Editing a minibinder against a Williamsia limnetica helix-turn-helix protein

The target is a helix-turn-helix protein from Williamsia limnetica.

Target sequence: MRGFDREALTAARERKQWSPARLAREAQIGLSTIRSWEAGTRAPEPDNLAKVAGVLGVSMDALISPRPGGPTLADRRILVGLTQPQLGLRTGLSTTSIGALERAEIRLTEERARRIAEALQLTVAEVNDAYRAARQRADDVP

Starting binder sequence: MNINTNVLTKSFDPKTKTAKMILLFIINGKGHILNATATLDADGEIKSEATVYASDDPDLLRVLPEVERIAKEEVERFLREELRKQ

Co-folded model of the target and the binder:
């Protein structure tokens, strides 16, 4: 995923004086997976990163670099710790529709905006702003 | 309004008759993780606990008793389901 800060993850784990093996055990994630994230050879999925942030006692935004120009829908979903299929389940939308909405490739209807807002615990205005952020980038691509 | 909950991980150990869950709660656009454990004790009673690691978020703290209650209900329900398979 975009914006994962592997050095922040290592720092948070070391601040608790935990080994990578202890972090893996506490978060119920494979040790090789934790090592791959800290080495930078793989990026986590949002739900697995959320488990790690939770057991380390840090917020997700401490482990994710902010996007200049404000968050897109994808950024908002990642920050709450949901994968696209998980958001789809919560909204009654397909994973394909979530992806297309996040890329502003299909219309964000009022009903879809309300469902996403409820799922992410945002206002409809915040959802619309996040959608427009992705749409503006798509329109401005050189 | 319903509190948005997602079970991220669940496991059951038949030797200790213990269920564990990691749950995600979404509150005011932020995700919060709780760990929940439920065990069948020697007296045949289910004991459970739900904990959050070190959070100062005032939105979470405002609803923490309800979030802990929901997490305990979820892990206890899962434990009962797994015990039925024995």
């Amino acid at each position: 995923m975009r914006g994962f800060d592997r050095e922040a993850l290592t720092a948070a784990r070391e601040r608790k004086q935990w080994s990578p093996a202890r972090l893996a055990r506490e978060a119920q994630i494979g040790l090789s997976t934790i090592r791959s994230w800290e080495a930078g050879t793989r990026a986590p999925e949002p739900d697995n990163l959320a488990k790690v942030a939770g057991v380390l006692g840090v917020s997700m935004d401490a482990l994710i670099s902010p996007r200049p120009g404000g968050p897109t829908l994808a950024d908002r979903r990642i920050l709450v710790g949901l994968t696209q299929p998980q958001l789809g389940l919560r909204t009654g939308l397909s994973t394909t529709s979530i992806g297309a909405l996040e890329r502003a490739e299909i219309r964000l209807t009022e009903e879809r905006a309300r469902r996403i807002a409820e799922a992410l615990q945002l206002t409809v205005a915040e959802v619309n702003d996040a959608y427009r952020a992705a749409r503006q980038r798509a329109d401005d691509v050189p | 309004m319903n509190i948005n909950t997602n079970v991220l991980t669940k496991s059951f150990d038949p030797k200790t008759k213990t269920a564990k869950m990691i749950l995600l709660f979404i509150i005011n656009g932020k995700g919060h993780i709780l760990n929940a454990t439920a065990t069948l004790d020697a007296d045949g009673e289910i004991k459970s606990e739900a904990t959050v690691y070190a959070s100062d978020d005032p939105d979470l703290l405002r609803v923490l008793p309800e979030v802990e209650r929901i997490a305990k209900e979820e892990v206890e329900r899962f434990l009962r389901e797994e015990l039925r398979k024995q």

All structures and binding effects described here are predicted by computer, not measured in a laboratory.

Problem: Is the binder mutant I26L/K30R predicted to improve on the incumbent, the best design so far and at present the starting sequence?

Solution: No, it is a large step backward. In the incumbent, I26 on strand 2 rests against target V80, L82, L120 and Q121, while K30 on strand 3 grazes target V80. Both edits are chemically conservative, yet the mutant cannot be placed reliably on the target, and neither can be blamed alone.

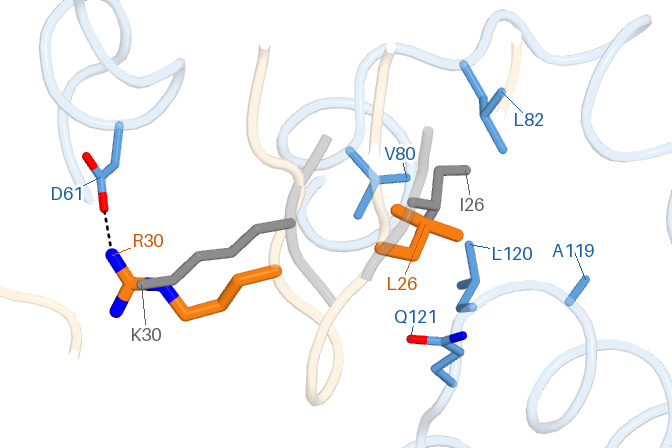
I26L/K30R near target D61, V80, L82 and L120, with old side chains gray, new ones orange and target residues blue. Each close-up shows one of several predicted models, with close polar atoms joined by dashes; only those that persist from model to model count as bonds in the text.

Problem: What is the predicted verdict on G31S?

Solution: Detrimental. G31 on strand 3 only brushes target L79 and V80, whereas serine packs against V80. The added contact does not pay, perhaps because a side chain here hinders the close approach of the two backbones.

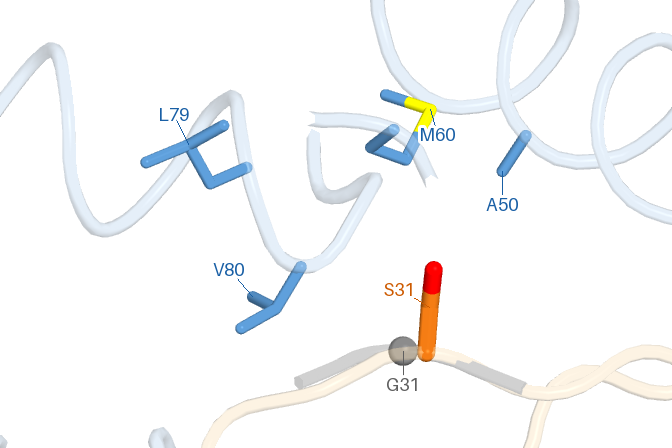
G31S beside target M60, L79 and V80.

Problem: Can you determine whether predicted binding rises after I33T?

Solution: Yes, it rises. I33 on strand 3 lies against A50 and G54 of a target helix. Threonine keeps the A50 contact and hydrogen bonds to the G54 backbone, suggesting that this spot suits a small side chain with both a methyl and a hydroxyl. I33T is carried forward.

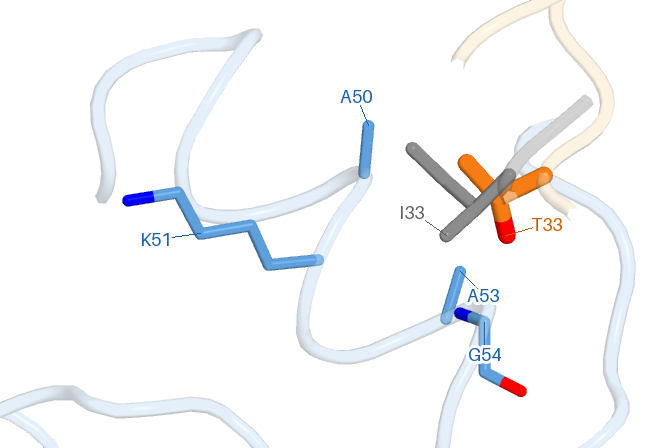
I33T beside target A50, K51 and G54.

Problem: Is modelled binding gained or reduced with N2D/G31T?

Solution: Greatly reduced. In the new incumbent, loop residue N2 has no steady partner, and G31 forms a backbone-to-backbone hydrogen bond with target L79. The mutant has no dependable bound structure. Branched threonine may crowd that backbone pairing, though its effect is not separated from that of N2D.

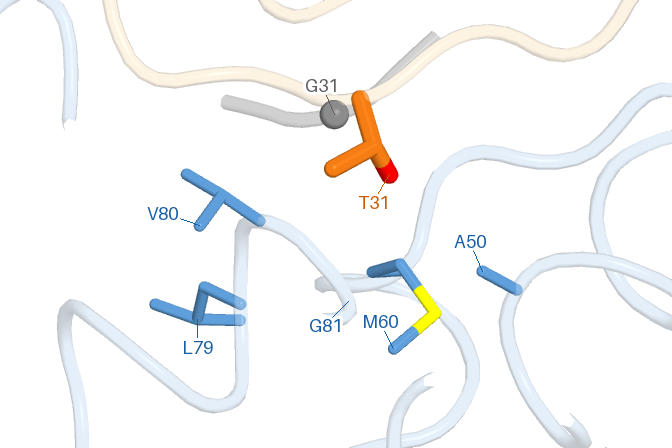
G31T near target L79, V80 and G81.

Problem: I'm deciding whether to order L24Q/K30L. Is it expected to bind better or worse than the incumbent?

Solution: Much worse; predicted binding drops sharply. The incumbent's L24 on strand 2 sits against target G81, and its K30 forms a salt bridge with target D61. One edit makes a greasy contact residue polar and the other removes the bridging charge. Either could explain why the mutant finds no convincing placement.

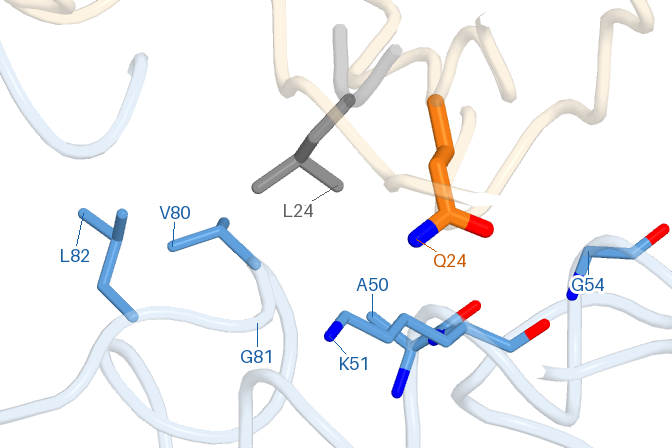
L24Q near target V80, G81 and L82.

Problem: Does T9F/L24F leave predicted binding unchanged?

Solution: No, it goes far down. On strand 1, F9 touches target Q28 and K51 just as threonine does. Position 24 moves from target G81 to V80, L82 and R90. Binder T5 loses its backbone hydrogen bond to target R90, and binder I26 leaves target L82. New hydrogen bonds from binder I26 and N28 to target Q121, and from binder N35 to target G54, do not compensate. The ring at 24 may displace its neighbours, but T9F could contribute.

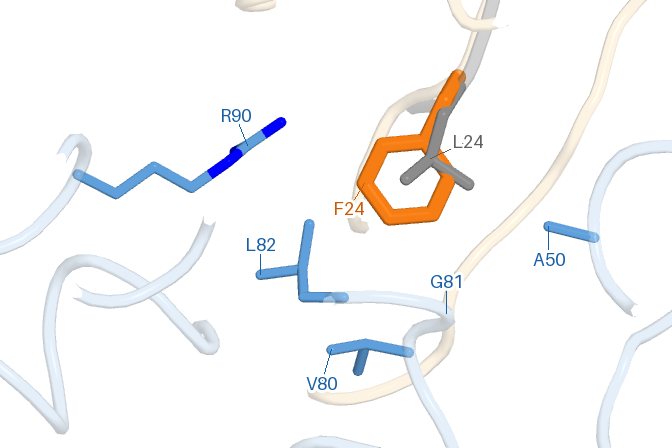
L24F among target V80, G81, L82 and R90.

Problem: Would you kindly tell me whether L8A/I26V is predicted to improve on the incumbent?

Solution: No, it is a long step backward. L8 on strand 1 leans on target A50 and K51, while binder I26 covers the largely hydrophobic target patch of V80, L82, L120 and Q121. Trimming both may remove too much packing at once, but the mutant's placement is too uncertain to tell.

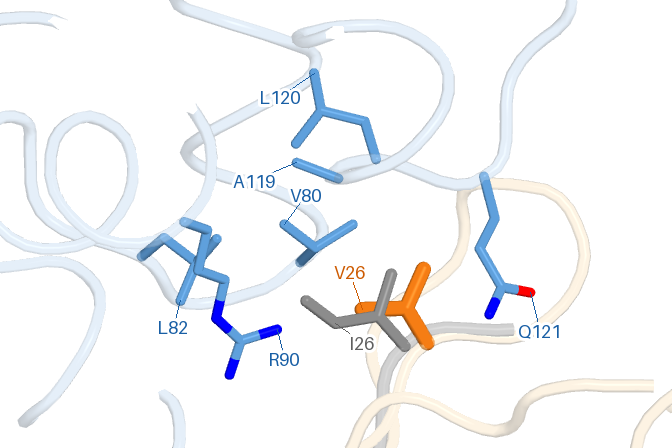
I26V near target V80, L82, L120 and Q121.

Problem: What is the computed verdict on L24M?

Solution: Detrimental. Methionine keeps leucine's contact with target G81 and adds V80, and binder T33 gains packing against target G54. As in the mutant containing L24F, however, binder T5 loses its bond to target R90 and binder I26 loses target L82. A longer side chain at 24 seems to disturb the surrounding fit.

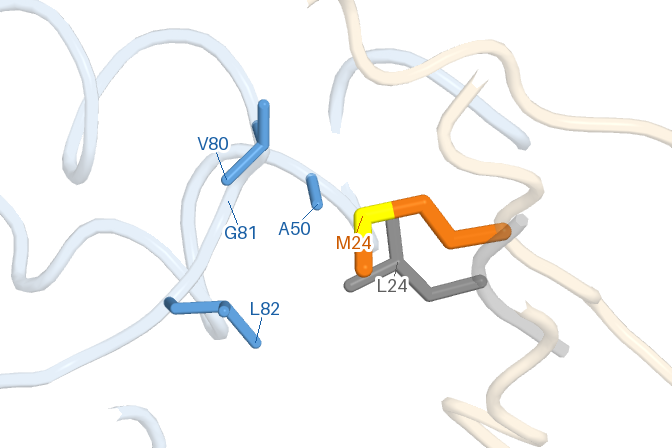
L24M beside target V80, G81 and L82.

Problem: Does predicted binding rise after L8Y/I26L?

Solution: No, it falls steeply. A large ring replaces the leucine next to target A50 and K51, and the side chain facing target V80, L82 and L120 changes its branching. No trustworthy complex emerges, so the contacts cannot show which edit does the harm.

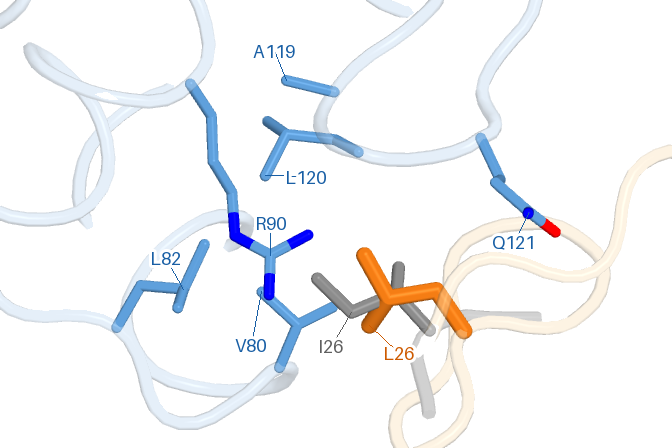
I26L near target V80, L82, L120 and Q121.

Problem: Is computed binding gained or reduced with L24Y/Y53R?

Solution: Severely reduced. In the incumbent, L24 meets target G81 and loop residue Y53 lies across target G57, V58 and S59. The mutant settles into no clear binding position. Excess bulk at 24 would fit the earlier results, although trading an aromatic ring for a charge at 53 may also cost.

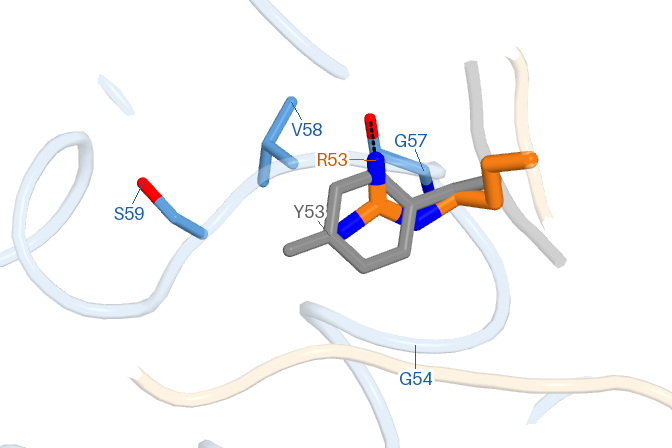
Y53R near target G57, V58 and S59.

Problem: Suppose I order I26A. Should I expect it to bind better or worse than the incumbent?

Solution: Neither; predicted binding is about the same, and the incumbent stays. Alanine keeps target V80 and Q121 but gives up L82 and L120. Binder L24 takes over the L82 contact, and binder N6 gains a hydrogen bond to target R90 as binder T5 loses one. Neighbours apparently make up for the smaller side chain.

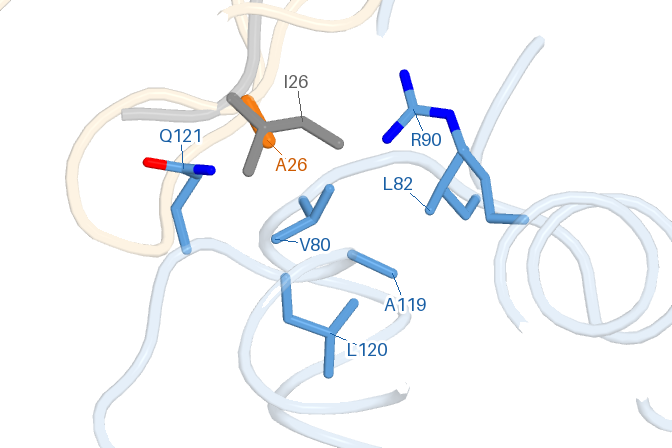
I26A near target V80, L82, R90, L120 and Q121.

Problem: Does G31W leave modelled binding unchanged?

Solution: No, it goes down sharply. Glycine, having no side chain, lies close enough to pair its backbone with that of target L79. With tryptophan the binder has no credible docked arrangement, most likely because the large ring has no room there.

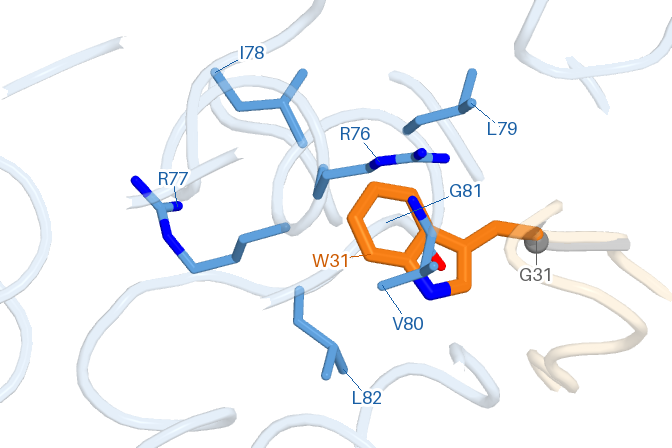
G31W laid onto the earlier design's pose, near target I78, L79, V80 and G81.

Problem: Could you tell me whether N4D/I26L is a predicted improvement on the incumbent?

Solution: No, it is a step backward. N4 on strand 1 hydrogen bonds to the backbone of target E118 and A119. Aspartate lacks the amide donor and instead forms a salt bridge with target R90, which loses its bond to binder T5. Binder L26 keeps target V80 and bonds through its backbone to Q121, but leaves L82 and L120. New contacts from binder K10, I22 and N28 apparently cannot offset these losses.

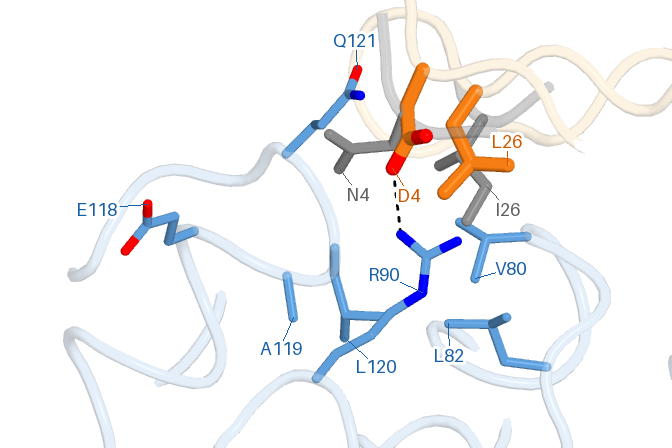
N4D/I26L near target V80, R90, E118, A119 and Q121.

Problem: What verdict is predicted for T33I/T51I?

Solution: Detrimental. Isoleucine at 33 touches target A50, K51 and G54, but its side chain cannot hydrogen bond. The links from binder K30 to target D61 and from binder G31 to target L79 also vanish. Position 51 on strand 4 has no steady target contact either way, so the reversal at 33 is the likelier cause.

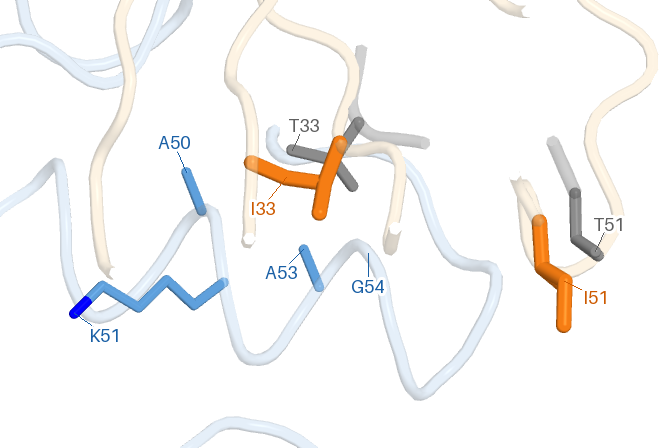
T33I/T51I with target A50, K51 and G54.

Problem: With T33 now in the binder, does predicted binding rise after G31S?

Solution: No, it falls. Serine again presses against target V80, and this time the backbone bond to target L79 is lost, along with the salt bridge from binder K30 to target D61. Losing in both backgrounds suggests that even a small side chain is too much here.

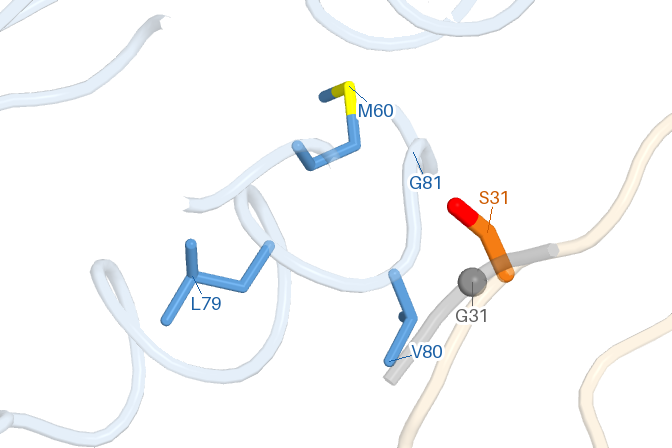
G31S beside target L79, V80 and G81.

Problem: Is expected binding gained or reduced with N2D/T33I?

Solution: Reduced. Binder D2 gains a backbone hydrogen bond to target Q121, and binder N35 bonds to the backbone of target G54. Position 33, however, trades its own bond to G54 for simple packing. This again fits a preference for threonine, though N2D may share the cost.

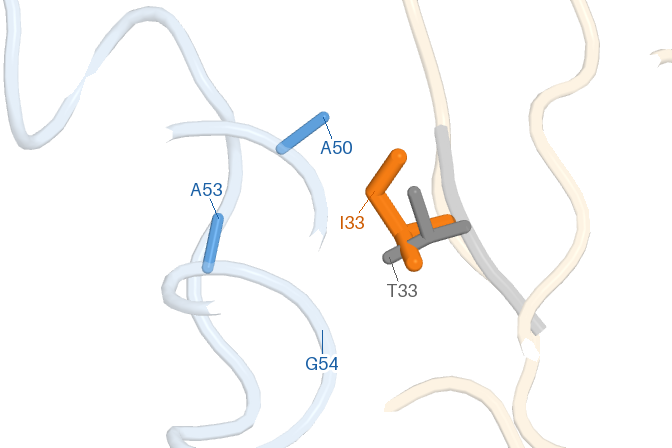
T33I beside target A50, A53 and G54.

Problem: I'm considering an order for N2K/K20R. Is it predicted to bind better or worse than the incumbent?

Solution: Better; predicted binding improves, and both edits are carried forward. Neither original residue has a steady partner. K2 now forms a salt bridge with target E118, while R20 on strand 2 just skims target Q28. Binder N6 also gains packing and a hydrogen bond with target R90, and binder I22 reaches Q28. The new charge pair is a plausible cause, but neither edit is tested alone.

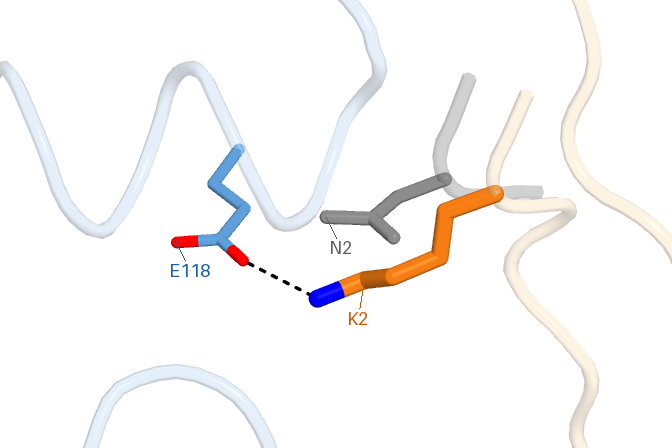
N2K with target E118.

Problem: Does N6Y/L8N leave computed binding unchanged?

Solution: No, it goes up, and both strand 1 edits join the incumbent. Y6 gives up asparagine's hydrogen bond to target R90 but still packs against it, as aromatic rings often do with arginine. N8 keeps leucine's contact with target K51 and replaces packing against target D47 with a hydrogen bond to its backbone. Binder N4 also gains a bond to target Q121. The credit belongs to the pair.

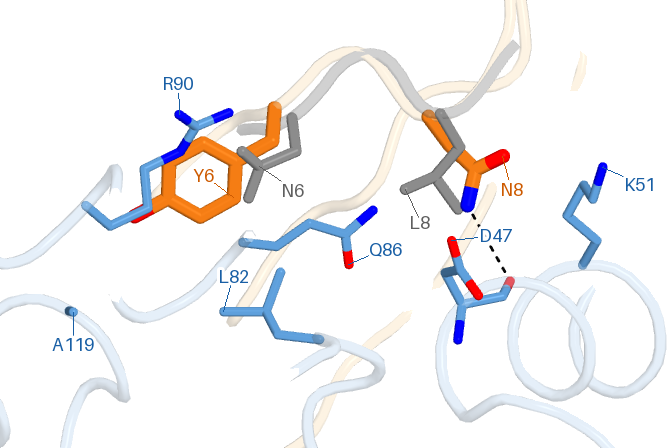
N6Y/L8N near target D47, K51 and R90.

Problem: Would you let me know whether N8T/Y53W is predicted to improve on the incumbent?

Solution: No, it is a large step backward. T8 loses the bond to the target D47 backbone and scarcely reaches target K51. In this incumbent, Y53 rests against target W18 and V55 and hydrogen bonds to target E26; tryptophan keeps only the packing. Each edit removes a polar link, so both may contribute.

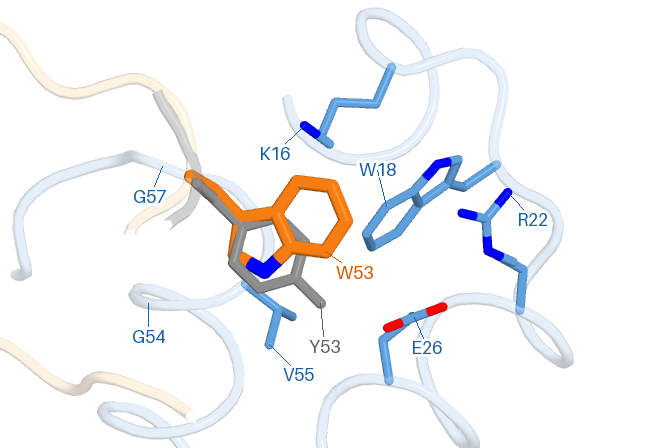
Y53W near target W18, E26 and V55.

The best design overall carries N2K/N6Y/L8N/K20R/I33T. It is predicted to bind far better than the start, and its interface is modelled with confidence.

Final binder sequence: MKINTYVNTKSFDPKTKTARMILLFIINGKGHTLNATATLDADGEIKSEATVYASDDPDLLRVLPEVERIAKEEVERFLREELRKQ

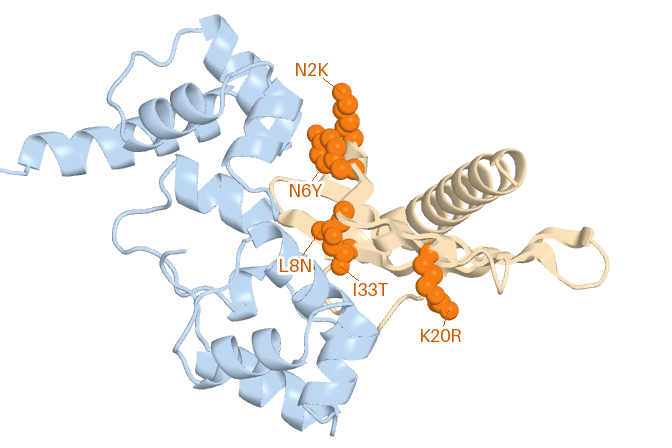
The whole final complex, with the target pale blue, the binder pale orange and side chains that differ from the start as orange spheres.

Against this target, the predictions favor a close-fitting hydrophobic centre, with binder L24 and I26 covering target V80, L82 and L120. Leucine is preferred at 24, while 26 also tolerates alanine. Nearby, binder G29 pairs its backbone with target L120 and Q121, and binder G31 does so with target L79.

Around that centre, they favor short polar side chains that reach the target's backbone: binder N4 at target E118 and A119, N8 at target D47, and T33 at the target helix, where its final partner is A50. The favored design also sets binder K2 and K30 opposite acidic target E118 and D61, the Y6 ring against target R90, and Y53 against target W18, V55 and E26, although these positions are only tested in paired edits.

The predictions argue against adding a side chain at binder position 31, lengthening or enlarging 24, and restoring isoleucine at 33. Every mutant with leucine at 26 or aspartate at 2 also fares worse, always alongside another edit. Extra packing appears to be a poor trade when it displaces an existing backbone hydrogen bond or salt bridge.